Student: The target is mRNA interferase: MNKPNRNPGQSPSPKRGEIYWVNLDPTVGSEIRKTRPCVVVSLTVINERRRTIVVVPLSSAGTPRPPLVIAIPSAGPGRTARIDQIRSVDKARLAKPHGMLDHADLNTVEHALRTVLGL

The starting antibody Fv, numbered sequentially along each chain, is: VH: EVQLVQSGAEVKKPGESLKISCKGSGYTSTYIIIGWVRQMPGKGLEWMGDIDVQRGSTTYSEKFKVQVTISADKSISTAYLQWSSLKASDTAMYYCARQYVKPYGISVYYFDYWGQGTLVTVSS VL: DIVMTQTPLSLSVTPGQPASISCRSSQSVHDSDEMTFFHWYLQKPGQSPQLLIYKISNRASGVPDRFSGSGSGTDFTLKISRVEAEDVGVYYCSQVRGILHTFGQGTKVEIK

Predicted complex (target, then binder):
């Protein structure tokens, strides 16, 4: 037995607040497309139990317009979160890990989500 | 300290398959991203693609997307570069390198640790 | 398709003299909604490449302060204030656009 062992399907699940590059294609209309950094907003314990996770795409373009487009300076200069582009994605869409939002920026995203969703 | 050890030099004929390896050790992060870089004789560096060793996710340069397969075995911290049918133009030095992923903030993906290289020679 | 153009392609330097290497990107780092980053690498003769400068101007660990990087937009420069014998090798600029990497063609630095 000299072939490398394959570790079947056991990957660490993304944690809430982590940023990954996510392939968002295919899309329709004004949906944000391409492979982009997205912050994981679904709870870590839920992520561990499901094939899908919930993400908010980040963008380096545009002026902040709360609550829909909010500044997240820990993700870099000019970086914003596109709150209205929240979506469920299968974990297979995840490409590279990028990092993690700091606590303050994650709280800002959470607040904007409540506002946009009427919660 | 991070170390990347590549498999030894290969001498092959056109049409043969080949799989070369890059074994990593000394990682302090759960983020392990290994890229493959080609250097043809007397030429510069070309990024071929990379893999997240822990998740198996790959990214390819458009040039190399259909020419090679990048894979990993996370249980032994090893990334692989594979050809199904080698060509003489595949003669080159192949490096693996770790991309740094910052735990907080913005990752900029520089290659901070490099393997020693694997020379692949393809000739009749 | 991003093209990184280095000038000069070859440079002979008297020891102790300064050297300057330019790298031009075919697309501005400011013109995309994708994140872009700029780095420099050195490959000494017979060795693997090594990181020299990251994020335009930050020296990697162990890199002497005679190395400096600068630039913005499409134009980036690596300077060596006083070239030493150990600085011989090929210098590569690199751009990371999103998750895709591009290297320049390289600049060979030799001692005259």
């Amino acid at each position: 037995m000299n072939k490398p062992n394959r570790n079947p399907g056991q990957s660490p699940s993304p944690k809430r607040g982590e940023i990954y590059w996510v392939n968002l294609d295919p899309t329709v209309g004004s949906e944000i497309r391409k492979t982009r950094p997205c912050v994981v907003v679904s709870l870590t314990v839920i992520n561990e139990r499901r094939r899908t996770i919930v993400v908010v795409p980040l963008s380096s373009a545009g002026t902040p317009r709360p609550p829909l487009v909010i500044a997240i300076p820990s993700a870099g200069p000019g970086r914003t979160a596109r709150i209205d582009q929240i979506r469920s994605v299968d974990k297979a869409r995840l490409a590279k890990p990028h990092g993690m939002l700091d606590h303050a920026d994650l709280n800002t995203v959470e607040h904007a989500l409540r506002t946009v969703l009427g919660l | 300290e991070v170390q990347l050890v590549q498999s030894g030099a290969e001498v092959k004929k056109p049409g043969e398959s080949l799989k070369i390896s890059c074994k990593g050790s000394g990682y302090t992060s759960t983020y392990i991203i290994i890229g493959w870089v080609r250097q043809m004789p007397g030429k510069g560096l070309e990024w071929m693609g990379d893999i997240d060793v822990q998740r198996g996710s790959t990214t390819y340069s458009e040039k190399f997307k259909v020419q090679v397969t990048i894979s990993a075995d996370k249980s032994i911290s090893t990334a692989y570069l594979q050809w199904s049918s080698l060509k003489a133009s595949d003669t080159a030095m192949y490096y693996c390198a770790r991309q740094y992923v910052k735990p907080y903030g913005i990752s900029v993906y520089y290659f901070d640790y490099w393997g020693q290289g694997t020379l692949v020679t393809v000739s009749s | 398709d991003i093209v990184m153009t280095q000038t000069p392609l070859s440079l002979s330097v008297t020891p102790g003299q300064p050297a300057s290497i330019s790298c031009r990107s075919s697309q501005s780092v400011h013109d995309s909604d994708e994140m872009t980053f700029f780095h420099w690498y050195l490959q000494k003769p017979g060795q693997s490449p090594q990181l020299l400068i990251y994020k335009i101007s930050n020296r990697a660990s162990g890199v002497p302060d005679r190395f400096s990087g600068s630039g913005s937009g499409t134009d980036f420069t690596l300077k060596i204030s006083r070239v030493e014998a150990e600085d011989v090798g090929v210098y590569y600029c690199s751009q990371v656009r999103g998750i895709l990497h591009t290297f320049g063609q390289g600049t060979k630095v030799e001692i005259k």

Tutor: All structures and binding outcomes here are predictions, with no experiments behind them.

Student: Would you keep heavy-chain Q54→Y + light-chain E34→Q or drop it?

Tutor: Either way; predicted binding hardly shifts, so the starting design remains the template. Heavy-chain 54 trades contact with target P12 for a backbone hydrogen bond to target S11. Light-chain 34, previously without a steady partner, hydrogen-bonds to the backbone of target T35, but no net benefit emerges.

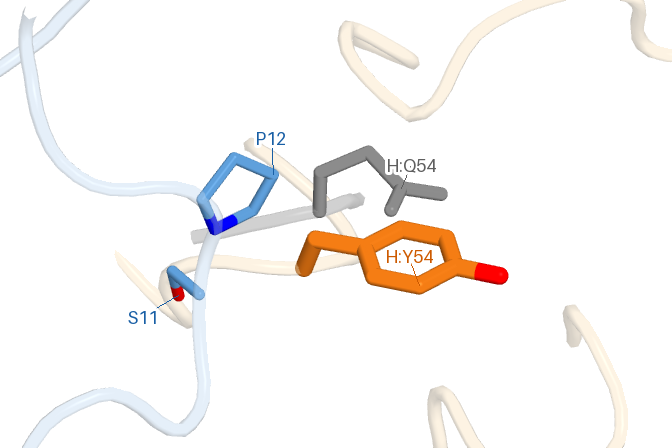
Heavy-chain Q54→Y near target S11 and P12, with the old side chain gray, the new one orange and target residues blue. These views use one predicted model apiece and draw its polar contacts as dashes; the text counts only contacts that most of the models share.

Student: What does heavy-chain D52→F + light-chain I99→L do to target engagement?

Tutor: Engagement is predicted to strengthen, and this becomes the template. Heavy-chain D52 only grazes target A95 and P97, whereas phenylalanine rests against the proline, a good partner for an aromatic ring. Light-chain 99 stays against target W21 and K96 but loses its backbone hydrogen bond. The ring is a plausible cause, though this step doesn't separate the mutations.

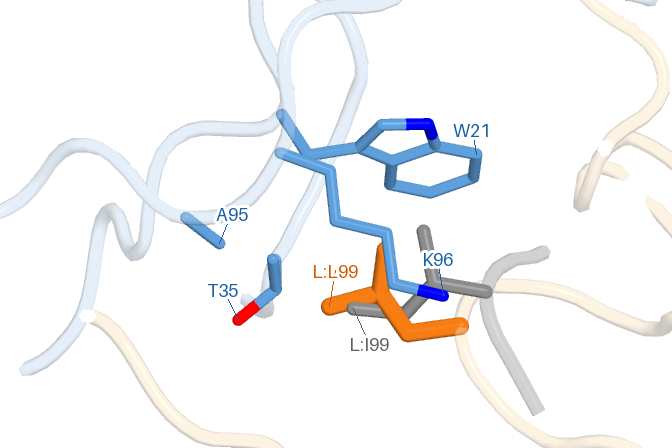
Light-chain I99→L near target W21, T35, A95 and K96.

Student: Would light-chain M35→F compromise the binder's hold?

Tutor: Unlikely; the modelled hold stays about the same, and the template is unchanged. Both side chains touch target W21, P37 and R79. The ring adds target L58, S59 and S60 but gives up H98, while heavy-chain Q54 loses contact with target P12. Gains and losses may cancel.

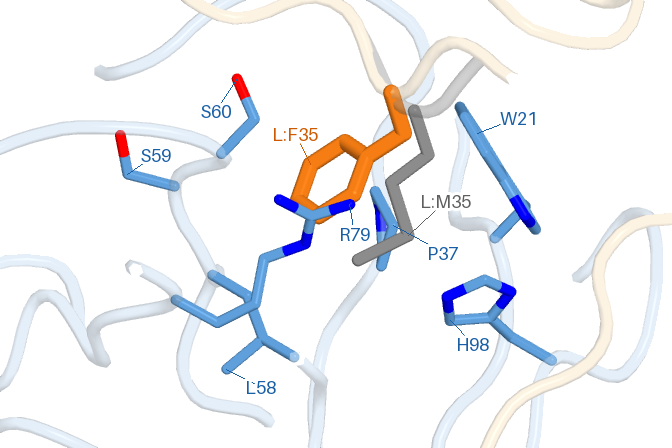
Light-chain M35→F among target W21, P37, L58, S59, S60, R79 and H98.

Student: Should heavy-chain S57→N + Y109→D go into affinity maturation?

Tutor: No; predicted binding is far worse. In the template, heavy-chain Y109 lies against target K96 and H98 and hydrogen-bonds to target W21, H98 and the P97 backbone. Heavy-chain S57 bonds to the backbone of target L94. The variant cannot be placed reliably, so its contacts are unknown. A short, charged aspartate probably cannot replace the tyrosine, but either mutation could contribute.

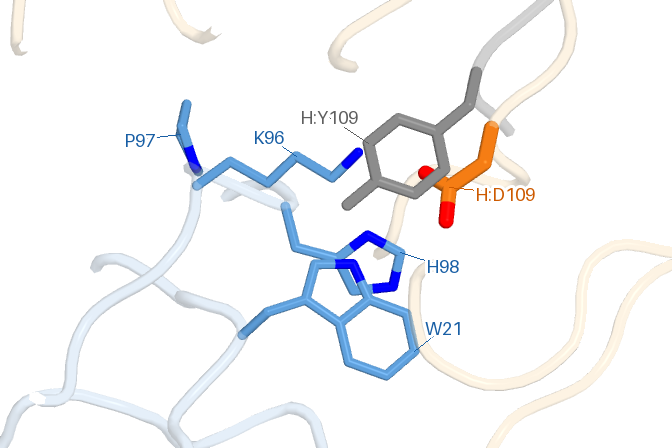
Heavy-chain Y109→D with target W21, K96, P97 and H98.

Student: Which direction does binding move with heavy-chain F52→E?

Tutor: Sharply downward in the prediction, so phenylalanine stays. Glutamate still reaches target P97, but proline offers nothing to compensate a charge. Together with the earlier replacement of aspartate, this suggests that the site prefers a nonpolar face to an acid.

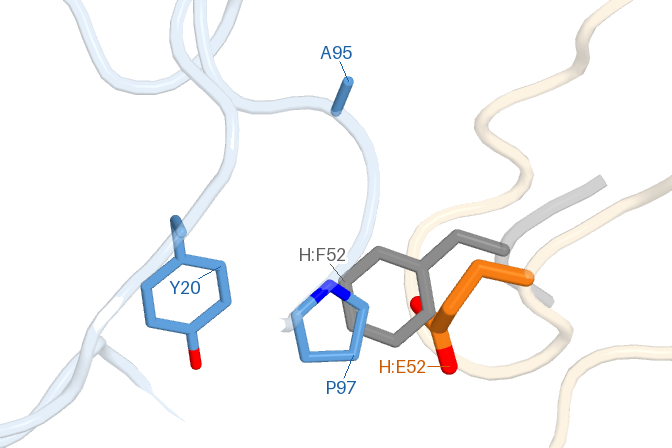
Heavy-chain F52→E near target Y20, A95 and P97.

Student: Is heavy-chain R55→S + light-chain S32→P one to keep or drop?

Tutor: Drop it; computed binding suffers. Heavy-chain R55 lies along target K91 and L94 and hydrogen-bonds to the K91 backbone, while serine merely brushes target A95. Neighboring heavy-chain Q54 and S57 lose hydrogen bonds too. Light-chain P32 gains a backbone bond to target S60, apparently too little to compensate.

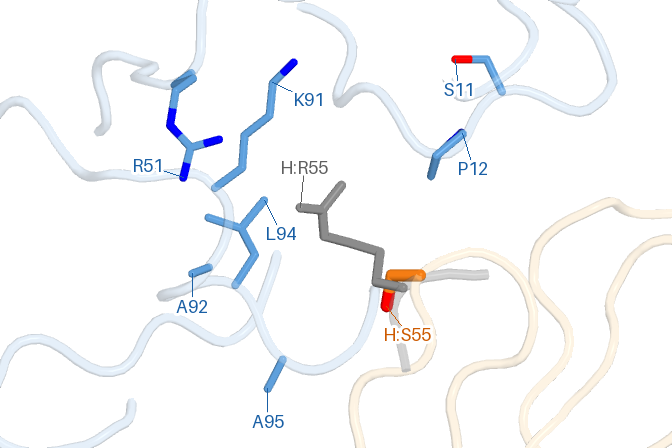
Heavy-chain R55→S with target S11, P12, K91, L94 and A95.

Student: Predict the consequence of heavy-chain I33→A + Q54→Y.

Tutor: Weaker engagement is expected, so neither is kept. Heavy-chain I33 sits against target K96 and P97, whereas alanine scarcely reaches K96. Heavy-chain Y31 also loses its contacts with target E18 and P97, and Y54 lies against target S11 and P12 without glutamine's backbone bond. Since Q54→Y was in a neutral pair earlier, I suspect the alanine.

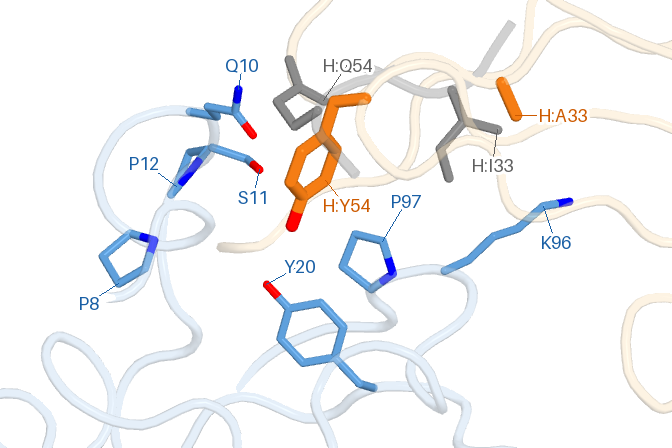
Heavy-chain I33→A + Q54→Y with target S11, P12, K96 and P97.

Student: Would heavy-chain I33→K loosen the hold?

Tutor: Yes, the predicted loss is large, and isoleucine stays. No dependable bound arrangement emerges, so the reason is inferred: lysine would replace a branched nonpolar contact with a positive charge beside target K96, itself positive.

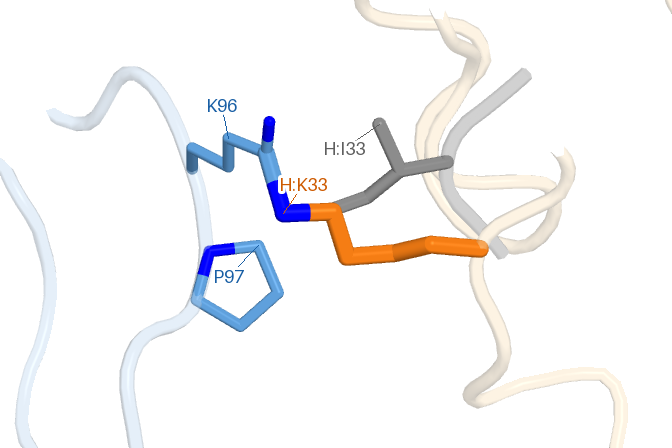
Heavy-chain I33→K with target K96 and P97.

Student: Does heavy-chain K102→T + light-chain G98→Y belong in a maturation round?

Tutor: It's optional; predicted binding seems unaffected, and the template stands. Heavy-chain 102 goes from no steady contact to skimming target G99. Light-chain Y98 leans on target W21, which glycine hardly reaches, but light-chain F37 loses target H98, possibly offsetting that gain.

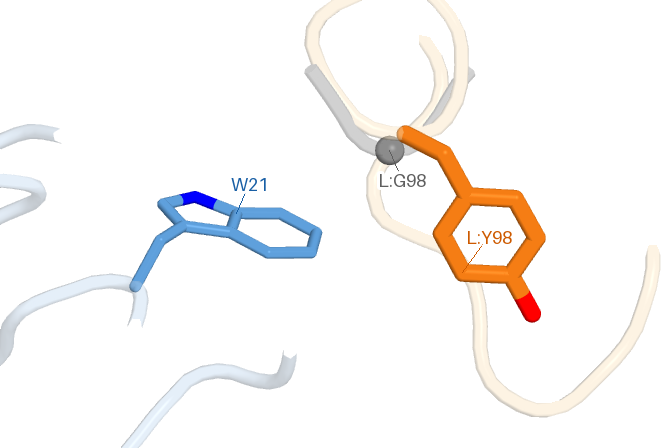
Light-chain G98→Y beside target W21.

Student: Which way does binding go with heavy-chain I33→L + S107→H?

Tutor: Downward, as modelled, so both are left behind. Leucine retains target P97 but loses K96. Histidine keeps the backbone pairing with target H98 and touches P97 and G99, yet lacks serine's side-chain hydrogen bond. Heavy-chain Q99 also loses its bond to target K96. Either mutation could be disturbing the fit.

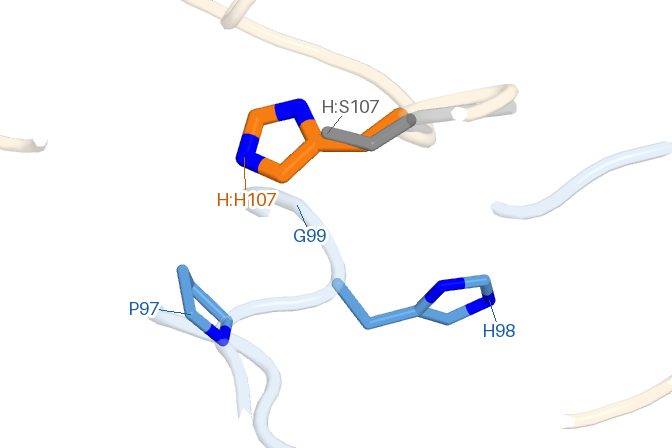
Heavy-chain S107→H beside target P97, H98 and G99.

Student: Would you keep heavy-chain S107→N + light-chain F37→Y?

Tutor: Drop it; predicted binding weakens. Both positions still touch target H98, but serine's side-chain bond to that residue's backbone is gone again. So are the bonds from heavy-chain Y31 to target E18 and heavy-chain Q99 to target K96. Serine may fit this network better, though the added light-chain hydroxyl could also matter.

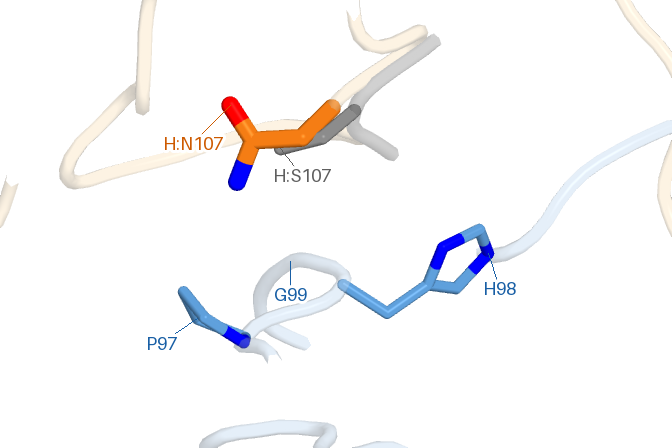
Heavy-chain S107→N beside target P97, H98 and G99.

Student: What happens to engagement with heavy-chain P103→F + I106→G?

Tutor: It is predicted to strengthen, and both join the template. Proline only brushes target M100, while phenylalanine rests against it and pairs with its backbone. Glycine gives up isoleucine's packing against target A75 and H98 but makes a backbone hydrogen bond to H98. Removing proline and adding glycine both free the backbone, which may let this CDR-H3 loop settle against the target strand. Neither earns the credit alone.

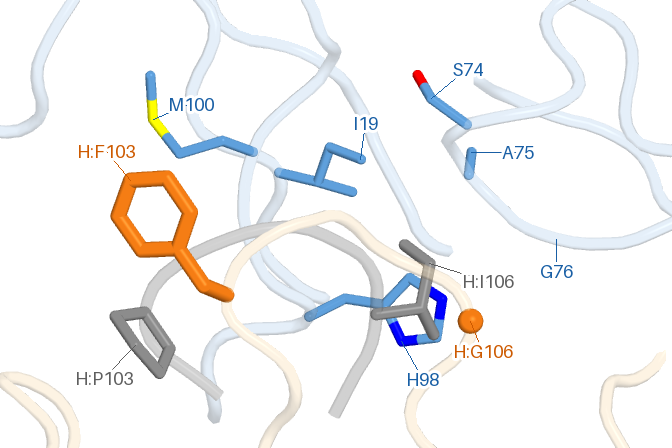
Heavy-chain P103→F + I106→G with target S74, A75, G76, H98 and M100.

Student: Is heavy-chain Y31→F + S107→K likely to compromise the hold?

Tutor: Yes, severely in the prediction, so the template stays. Phenylalanine preserves contact with target P97 and G99 but lacks the hydroxyl that bonds to target E18. Lysine still touches target H98, while bringing bulk and charge to a small residue's place. Both could hurt.

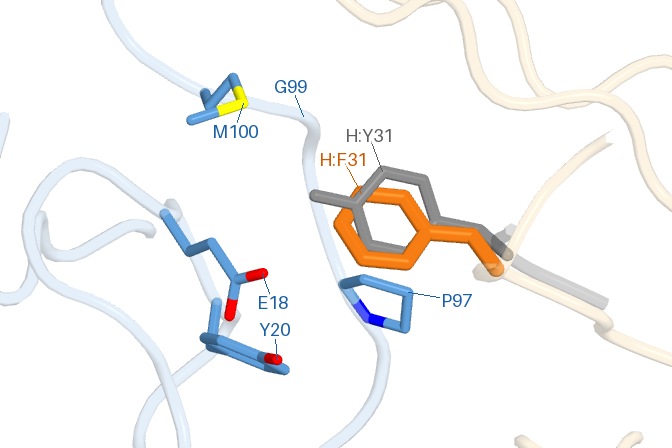
Heavy-chain Y31→F near target E18, Y20, P97 and G99.

Student: Should light-chain M35→F go forward on the current template?

Tutor: Yes; it boosts predicted binding and is carried forward. As before, the ring keeps target W21, P37 and R79, leaves H98 and adds L58, S59 and S60. This time, heavy-chain Y109 also settles against target W21, and light-chain E34 forms a salt bridge with target K34. The altered CDR-H3 may permit these extras, so a neutral mutation can deserve another look in a new background.

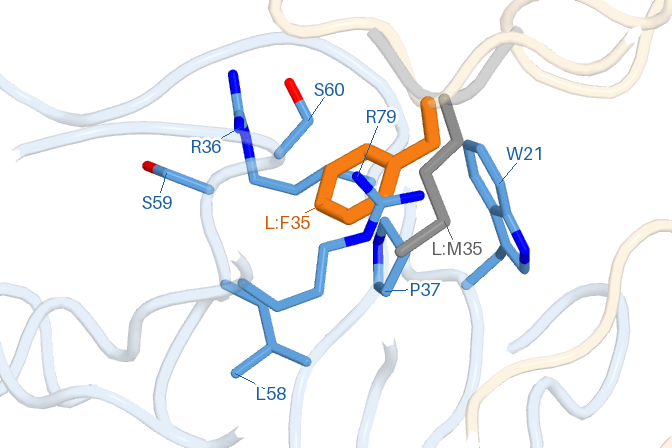
Light-chain M35→F among target W21, R36, P37, L58, S59, S60 and R79.

Student: Where does binding move with light-chain F35→Y?

Tutor: Downward, by prediction, so phenylalanine stays. Tyrosine gains a hydrogen bond to the backbone of target S59 but loses contact with target L58. That bond may not repay the cost of taking a hydroxyl out of water and fitting it here.

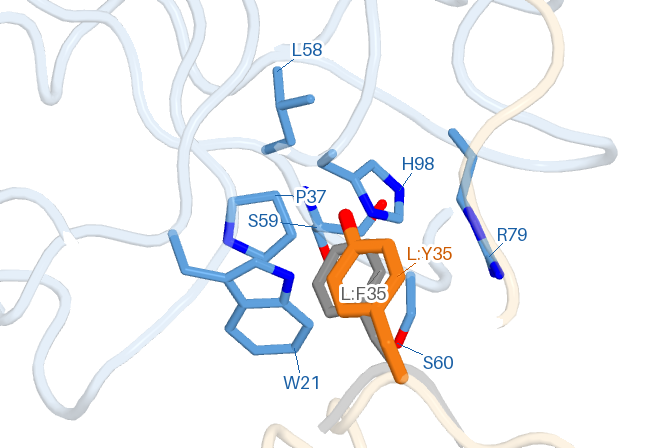
Light-chain F35→Y among target W21, P37, L58, S59, S60 and R79.

Student: Which design is best overall?

Tutor: The one with heavy-chain D52→F + P103→F + I106→G and light-chain M35→F + I99→L. Its interface is confidently modelled, and its predicted binding is far better than the starting design's.

Its sequence is: VH: EVQLVQSGAEVKKPGESLKISCKGSGYTSTYIIIGWVRQMPGKGLEWMGDIFVQRGSTTYSEKFKVQVTISADKSISTAYLQWSSLKASDTAMYYCARQYVKFYGGSVYYFDYWGQGTLVTVSS VL: DIVMTQTPLSLSVTPGQPASISCRSSQSVHDSDEFTFFHWYLQKPGQSPQLLIYKISNRASGVPDRFSGSGSGTDFTLKISRVEAEDVGVYYCSQVRGLLHTFGQGTKVEIK

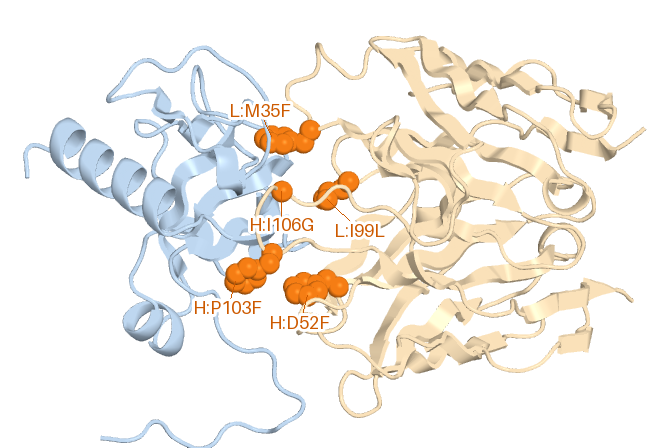
The final complex, with the target pale blue, the binder pale orange and side chains that differ from the start as orange spheres.

Student: What does this target want from a binder?

Tutor: The predictions favor a close fit along target K96 to M100. Target K96 takes a salt bridge from heavy-chain D50, a hydrogen bond from heavy-chain Q99 and nonpolar contact from light-chain L99. Target P97 suits branched heavy-chain I33 and aromatic F52. Target H98 pairs with small, polar heavy-chain S107 and with Y109, which offers both ring and hydroxyl. Heavy-chain F103, together with flexible G106, suits the strand through target M100.

Around that core, they favor tyrosine at heavy-chain 31 for target E18, a long arginine at heavy-chain 55, and phenylalanine at light-chain 35 against target W21, P37 and L58. Acidic light-chain D33 and E34 meet target R36 and K34.

The clearest things to avoid are glutamate at heavy-chain 52, lysine at heavy-chain 33 and tyrosine at light-chain 35. Paired mutations also argue, less directly, against enlarging heavy-chain S107, shortening heavy-chain I33 or R55, or replacing heavy-chain Y31 or Y109.